# Mutating a nanobody against fish thioredoxin

The target is thioredoxin, a small redox protein, from a teleost fish.

Target sequence: MVLEIEDKAAFDNALKNAGDKLVVVDFTATWCGPCQTIGPYFKLLSEKPENKNVVFLKVDVDDAQDVAALCGISCMPTFHFYKNGKKVDEFSGSNQSKLEEKINSHK

Starting nanobody: EVQLVESGGGLVQTGGSLRLSCTASGSMSDLNAPGWYRQVPGTQYELVAGIKSKGRIKYEDSVKGRFTISRDNAKNTLYLQMNSLKPEDTGMYYCAGFNKSSNYMSWGQGTQVTVSS

In silico complex, binder last:
């Protein structure tokens, strides 16, 4: 299940509530073509049994401008990976295999 | 490529007002969800005021009621009216938005606002 994040408070709470689970954040926008291409795959990954202990977040940069600014997002799509409230990895671009690879390596 | 140029910064006393302007070299409509940002000393940009893609406006809590963002499409310009200024508002202010064609954030070079006690 993908949780939509609307502001800084919700983002901070999601990181806190994840405990020691991997948190993967999809920074996206509705007008961003590559974002719309990889978005369904991100949702697919969130519904896999092997990822039941991974937290999947979606941040629309147009709705959650404060979160995008806090995270320093300069292009889309961008994926951030957090553990214990700290960013441990990131990449930009709509690369499905890289997304799955990084989830598997950090979970 | 959209180029953004901010103006209207300066030195002002506590309680004073400034109006910042941001002019785009293309159409302002090429930027989605345009906004004003200020740099927190040392690390990060903070959203001050933004116009969301559906036209809704968001303000940072500390400026709510004092600052007003607006857009004049005929003049290709984004504005920030800053009233009741406080020393805490001092900083470099940037106009920015995501470029719809590139998926990259376009930033201006900034305008300094200094609020003296």
């Amino acid at each position: 299940m993908v949780l939509e994040i609307e502001d800084k408070a919700a983002f901070d709470n999601a990181l806190k509530n994840a405990g020691d689970k991997l948190v993967v954040v999809d920074f996206t926008a509705t007008w961003c073509g590559p974002c719309q291409t990889i978005g369904p795959y991100f949702k697919l990954l969130s519904e896999k049994p092997e990822n039941k202990n991974v937290v999947f977040l979606k941040v629309d940069v147009d709705d959650a401008q404060d979160v995008a600014a806090l995270c320093g997002i300069s292009c889309m799509p961008t994926f951030h990976f957090y553990k214990n409230g700290k960013k441990v990895d990131e990449f930009s671009g709509s690369n499905q295999s890289k997304l799955e690879e990084k989830i598997n390596s950090h979970k | 490529e959209v180029q953004l140029v901010e103006s209207g910064g300066g030195l002002v006393q506590t309680g004073g007002s400034l109006r910042l302007s941001c002019t785009a070299s293309g159409s302002m409509s090429d930027l989605n969800a345009p906004g004003w940002y200020r740099q927190v000393p040392g690390t990060q940009y903070e959203l001050v005021a933004g116009i969301k893609s559906k036209g809704r406006i968001k303000y940072e809590d500390s400026v709510k009621g004092r600052f007003t963002i607006s857009r004049d499409n005929a003049k290709n310009t984004l504005y920030l009216q800053m009233n009741s200024l406080k020393p805490e508002d001092t900083g470099m202010y940037y106009c920015a938005g995501f470029n719809k064609s590139s998926n990259y954030m376009s930033w201006g070079q900034g305008t300094q606002v200094t609020v003296s006690s």

The site spans three stretches of the target: W31, C32 and P34; V61 to L70, which includes the acidic D62, D63 and D66; and the loop from I73 to M76. Numbering is sequential along each chain, with no antibody scheme applied. All structures and binding outcomes are computational predictions, and none has been measured.

Each round mutates the parent, meaning the best nanobody so far, and is compared with it.

## Round 1: G50H and Y104M

G50H with Y104M makes predicted binding much weaker. In the parent, G50 of CDR2 grazes target Q65, and Y104 of CDR3 rests against target C75. The mutant cannot be placed reliably on the target, so contacts offer no explanation.

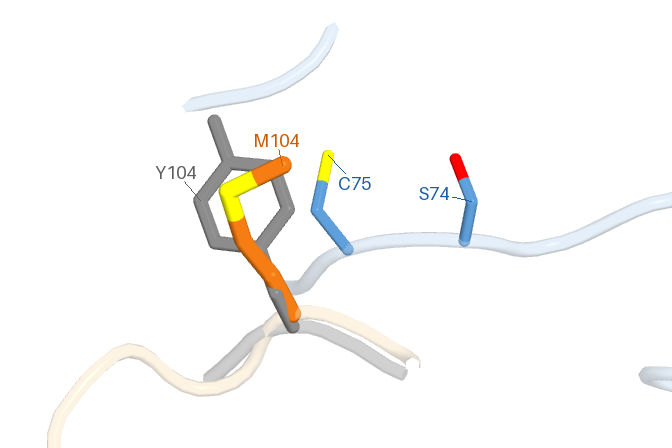
Binder Y104M near target S74 and C75, with the old side chain gray, the new one orange and target residues blue. Only one of the repeated predictions is pictured each time, with dashes for its possible hydrogen bonds; the text counts only contacts that most of the models share.

## Round 2: A33D and Y104F

Predicted affinity is lower with A33D and Y104F. Binder A33, in CDR1, lies against target D62 and hydrogen-bonds to Q65 through its backbone. Aspartate keeps only a faint contact with Q65, perhaps because the acidic patch repels it. Binder F104 still meets target C75.

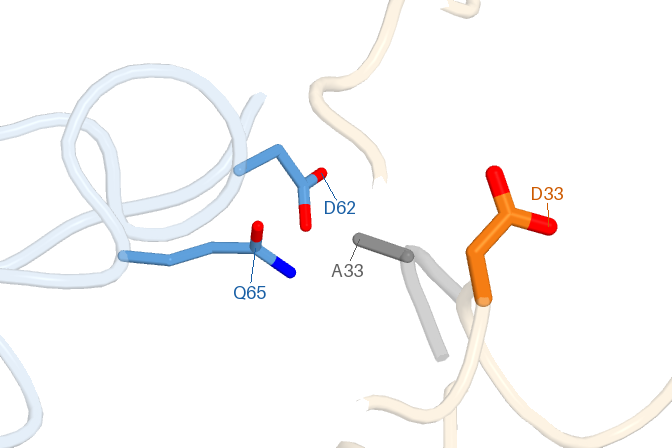
Binder A33D near target D62 and Q65.

## Round 3: K58N and N103L

K58N and N103L leave predicted affinity about the same, and neither is kept. CDR2 loses the salt bridge from K58 to target D66, and binder N32 loses its hydrogen bond to target D62. In CDR3, leucine preserves the backbone hydrogen bond to target M76 and extends contact from C32 to W31 and P34. Gains and losses may cancel.

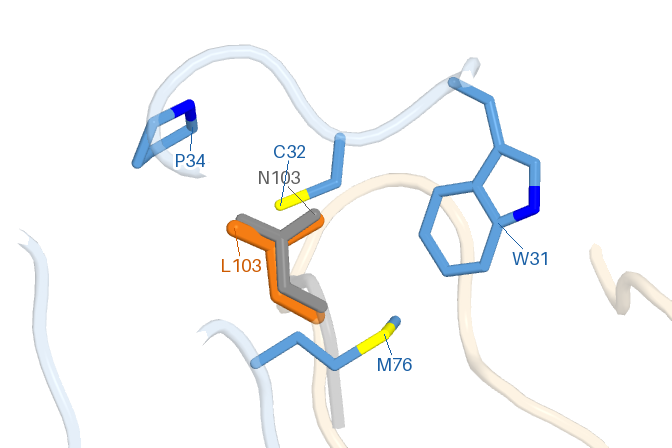
Binder N103L near target W31, C32, P34 and M76.

## Round 4: A33Q and Y104I

Combining A33Q with Y104I gives far lower predicted affinity. The replaced residues contact target D62, Q65 and C75 in the parent, but the mutant has no dependable binding geometry to show which change is responsible.

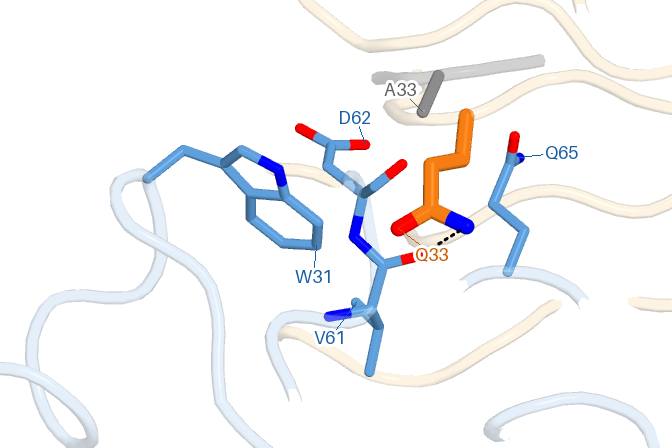
Binder A33Q near target W31, V61, D62 and Q65.

## Round 5: G50S and Y104E

With G50S and Y104E, predicted binding is much weaker. Serine adds a side chain near target Q65, and glutamate puts a negative charge where tyrosine meets target C75. The modelled complex is too uncertain to assess either.

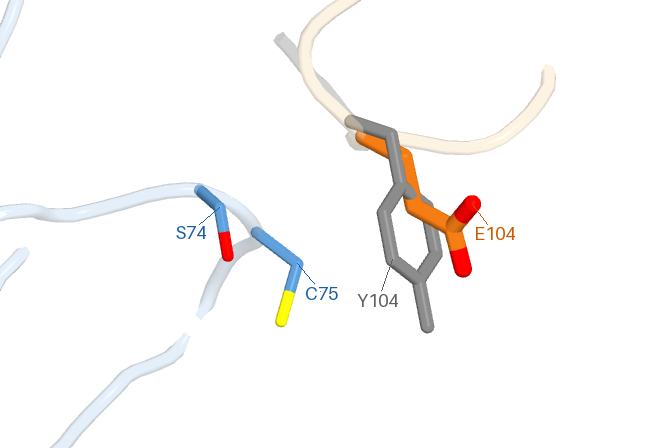
Binder Y104E near target S74 and C75.

## Round 6: A33D and N103R

A33D paired with N103R lowers predicted affinity. Charges replace neutral residues beside target D62 and C32, and no reliable placement emerges. Both mutants carrying A33D fare worse, which casts suspicion on the aspartate without isolating it.

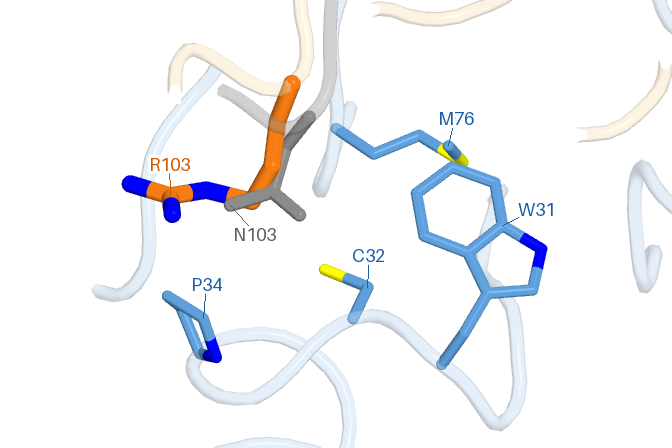
Binder N103R near target W31, C32, P34 and M76.

## Round 7: A33L and F98M

Predicted binding is essentially unchanged by A33L and F98M, so the parent stays. Binder F98, in CDR3, contacts the hydrophobic target residues W31, V61, I73 and M76, whereas methionine reaches only W31 and M76. Binder L33 spreads over target W31, V61, D62 and Q65, possibly compensating. Binder S53 gains hydrogen bonds to target D62, while binder N32 loses its own and binder K52 no longer lies against target D63.

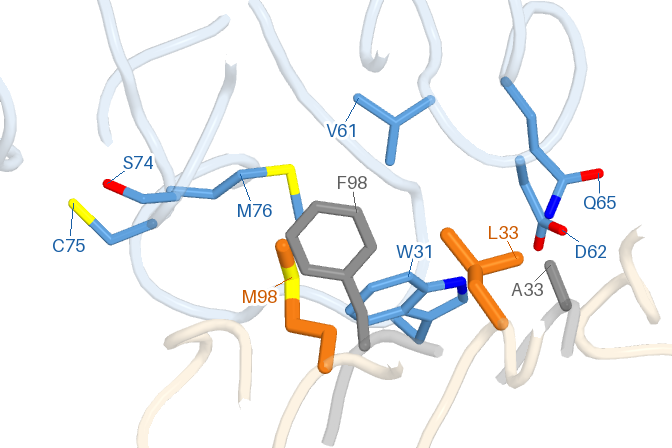
Binder F98M and A33L near target W31, V61, D62, Q65 and S74 to M76.

## Round 8: N32K and N103L

N32K with N103L raises predicted affinity, and this design becomes the parent. Binder K32 stays against target W31 but gives up the hydrogen bond to D62. Binder L103 again covers target W31, C32 and P34 while holding the backbone bond to M76. Leucine plausibly suits this nonpolar surface and lysine the nearby acids, but neither is tested alone.

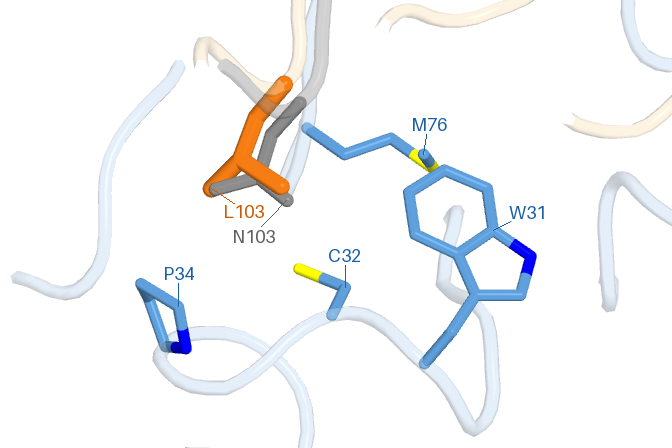
Binder N103L beside target W31, C32, P34 and M76.

## Round 9: G50H and Y104F

Predicted binding weakens with G50H and Y104F. Histidine makes fuller contact with target Q65 than glycine does, and phenylalanine remains against target C75. These contacts do not account for the decline.

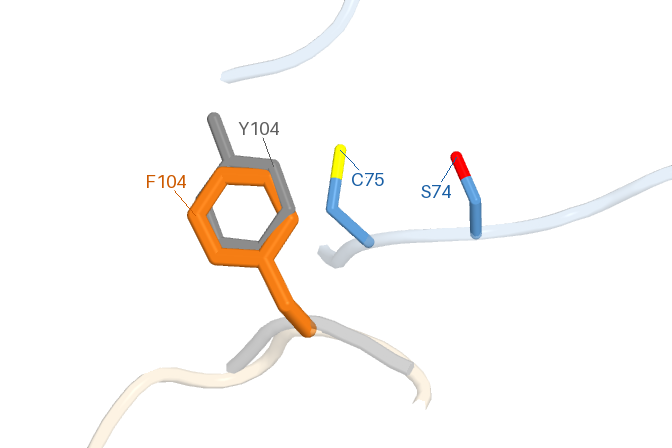
Binder Y104F near target S74 and C75.

## Round 10: K58N and K100S

K58N and K100S make little difference to predicted affinity and are not retained. The salt bridge to target D66 gives way to slight contact with Q65 and D66, suggesting that it contributes little. At CDR3 position 100, lysine and serine both merely brush target W31.

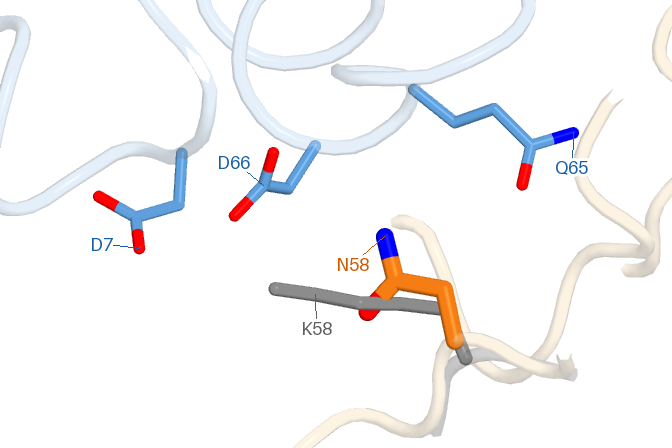
Binder K58N near target D7, Q65 and D66.

## Round 11: A33K and L103F

The A33K, L103F mutant has lower predicted affinity. Phenylalanine keeps the contacts of leucine and also lies against target M76, and binder F98 now reaches target C75. Lysine, however, touches only target D62 and loses the parent's backbone hydrogen bonds to D62 and Q65. That loss may outweigh the added contact.

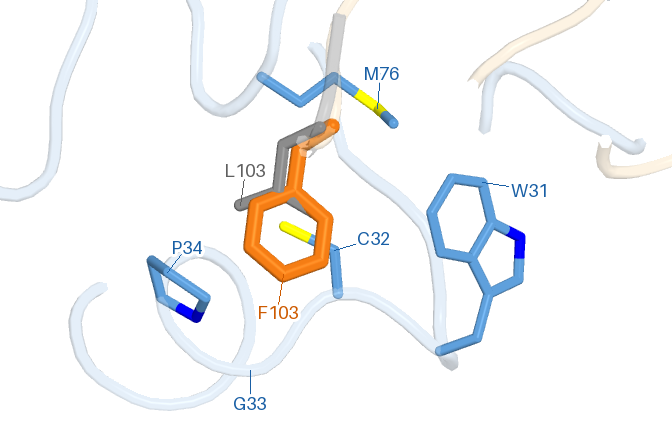
Binder L103F near target W31, C32, G33, P34 and M76.

## Round 12: K32M and K58T

After K32M and K58T, predicted binding is comparable, and the parent stands. Methionine lies against target W31 as lysine does, so a charge seems unnecessary there. Threonine only skims target Q65, and losing the salt bridge to D66 again carries no evident cost.

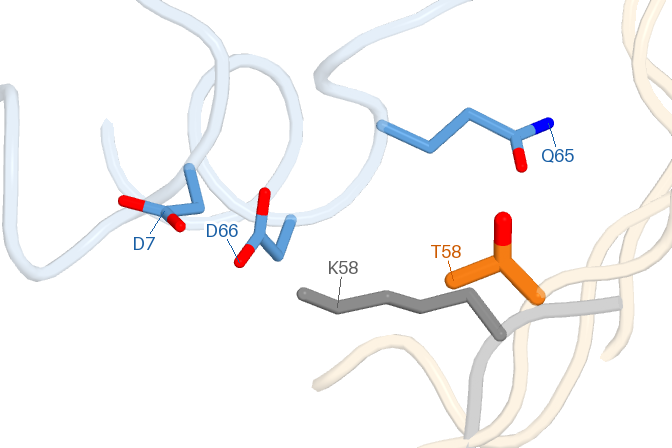
Binder K58T near target D7, Q65 and D66.

## Round 13: S53H and L103I

S53H with L103I sharply lowers predicted affinity. In CDR2, histidine contacts target D62 as serine does. Isoleucine meets target P34 and M76 but loses W31, C32 and the backbone bond to M76. Branching close to the backbone may disturb that pairing, although the histidine could also contribute.

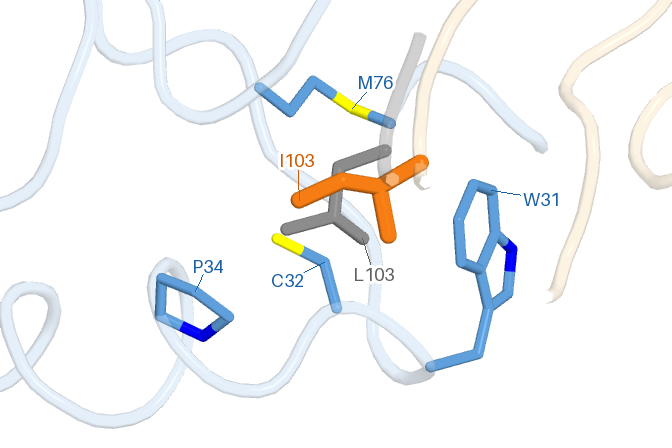
Binder L103I near target W31, C32, P34 and M76.

## Round 14: A33Y and I51T

Predicted binding is weaker for A33Y with I51T. Tyrosine keeps contact with target D62 and the backbone bond to Q65, but loses the bond to D62 and the close fit against Q65. In CDR2, T51 gains a backbone bond to target Q65, which isoleucine only grazes, and binder F98 reaches target C75. The bulky ring may fit poorly at position 33.

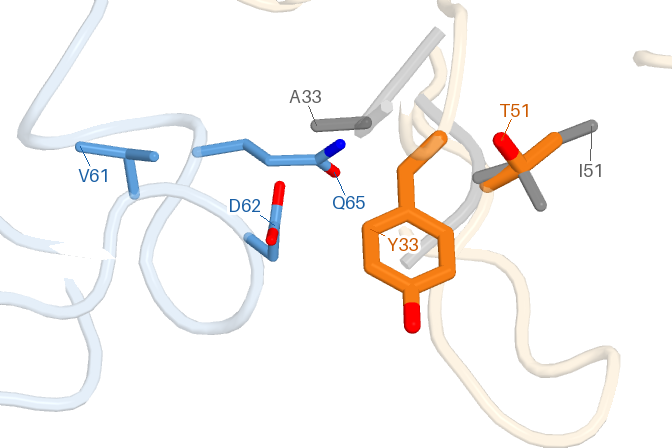
Binder A33Y and I51T near target V61, D62 and Q65.

## Round 15: N99D and Y104R

N99D and Y104R strengthen predicted binding, and both are carried forward. Aspartate loses the marginal contact of CDR3 residue N99 with target W31, while arginine only brushes target S74 and C75. The contacts do not explain the gain, but an aromatic ring is evidently not required at binder position 104.

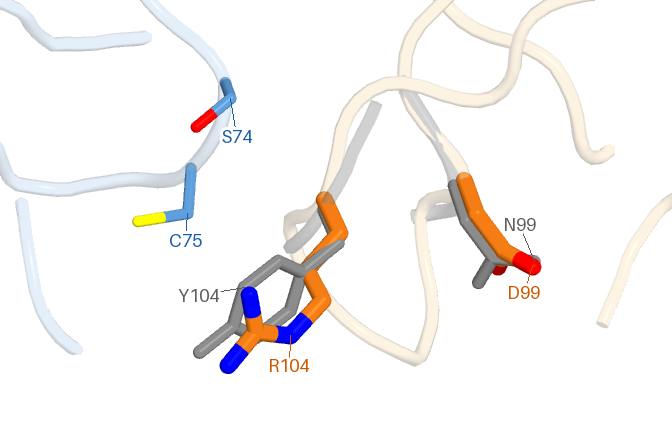
Binder Y104R and N99D near target S74 and C75.

## Round 16: S101N and M105R

Predicted affinity is higher with S101N and M105R, and both are kept. CDR3 position 101 has no lasting target contact before or after. Arginine preserves the contact and backbone pairing of M105 with target S74 and adds a hydrogen bond to the backbone of I73, a plausible source of the gain. The backbone bond to target Q65 also shifts from binder A33 to I51.

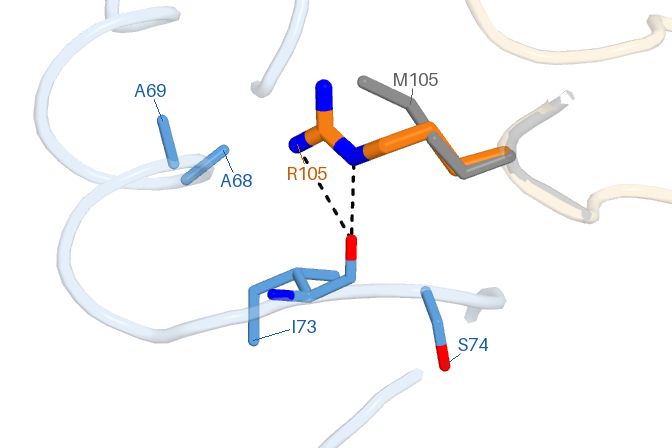
Binder M105R near target A68, A69, I73 and S74.

## The final design and what the target favors

The best design carries N32K, N99D, S101N, N103L, Y104R and M105R. Its predicted binding is much stronger than that of the starting nanobody, and its interface is modelled with confidence.

Final sequence: EVQLVESGGGLVQTGGSLRLSCTASGSMSDLKAPGWYRQVPGTQYELVAGIKSKGRIKYEDSVKGRFTISRDNAKNTLYLQMNSLKPEDTGMYYCAGFDKNSLRRSWGQGTQVTVSS

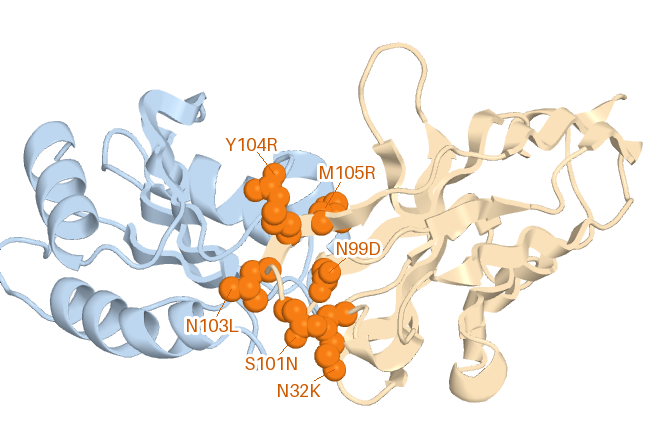
The final complex, with the target pale blue, the binder pale orange and side chains that differ from the start as orange spheres.

The predictions favor hydrophobic side chains around target W31, backed by backbone pairing with S74 and M76. Binder F98 covers target W31, V61, I73 and M76, and L103 covers W31, C32 and P34. Binder R105 supplies a long hydrogen-bond donor toward the backbone of target I73, while lysine or methionine at binder position 32 can rest on target W31.

Along the acidic stretch, the predictions favor a small alanine at binder position 33, with leucine tolerated alongside F98M. Binder I51, K52 and S53 hydrogen-bond to target Q65 or D63, and framework residues Y37 and L47 cover target A69, Q65 and D66. The salt bridge from binder K58 appears dispensable.

Binder changes to avoid are charged, polar or aromatic residues at 33, replacement of G50, and isoleucine at 103 together with histidine at 53. At 104, arginine is the only replacement found in an improved design. Because every mutation is tested in a pair, these preferences remain inferences.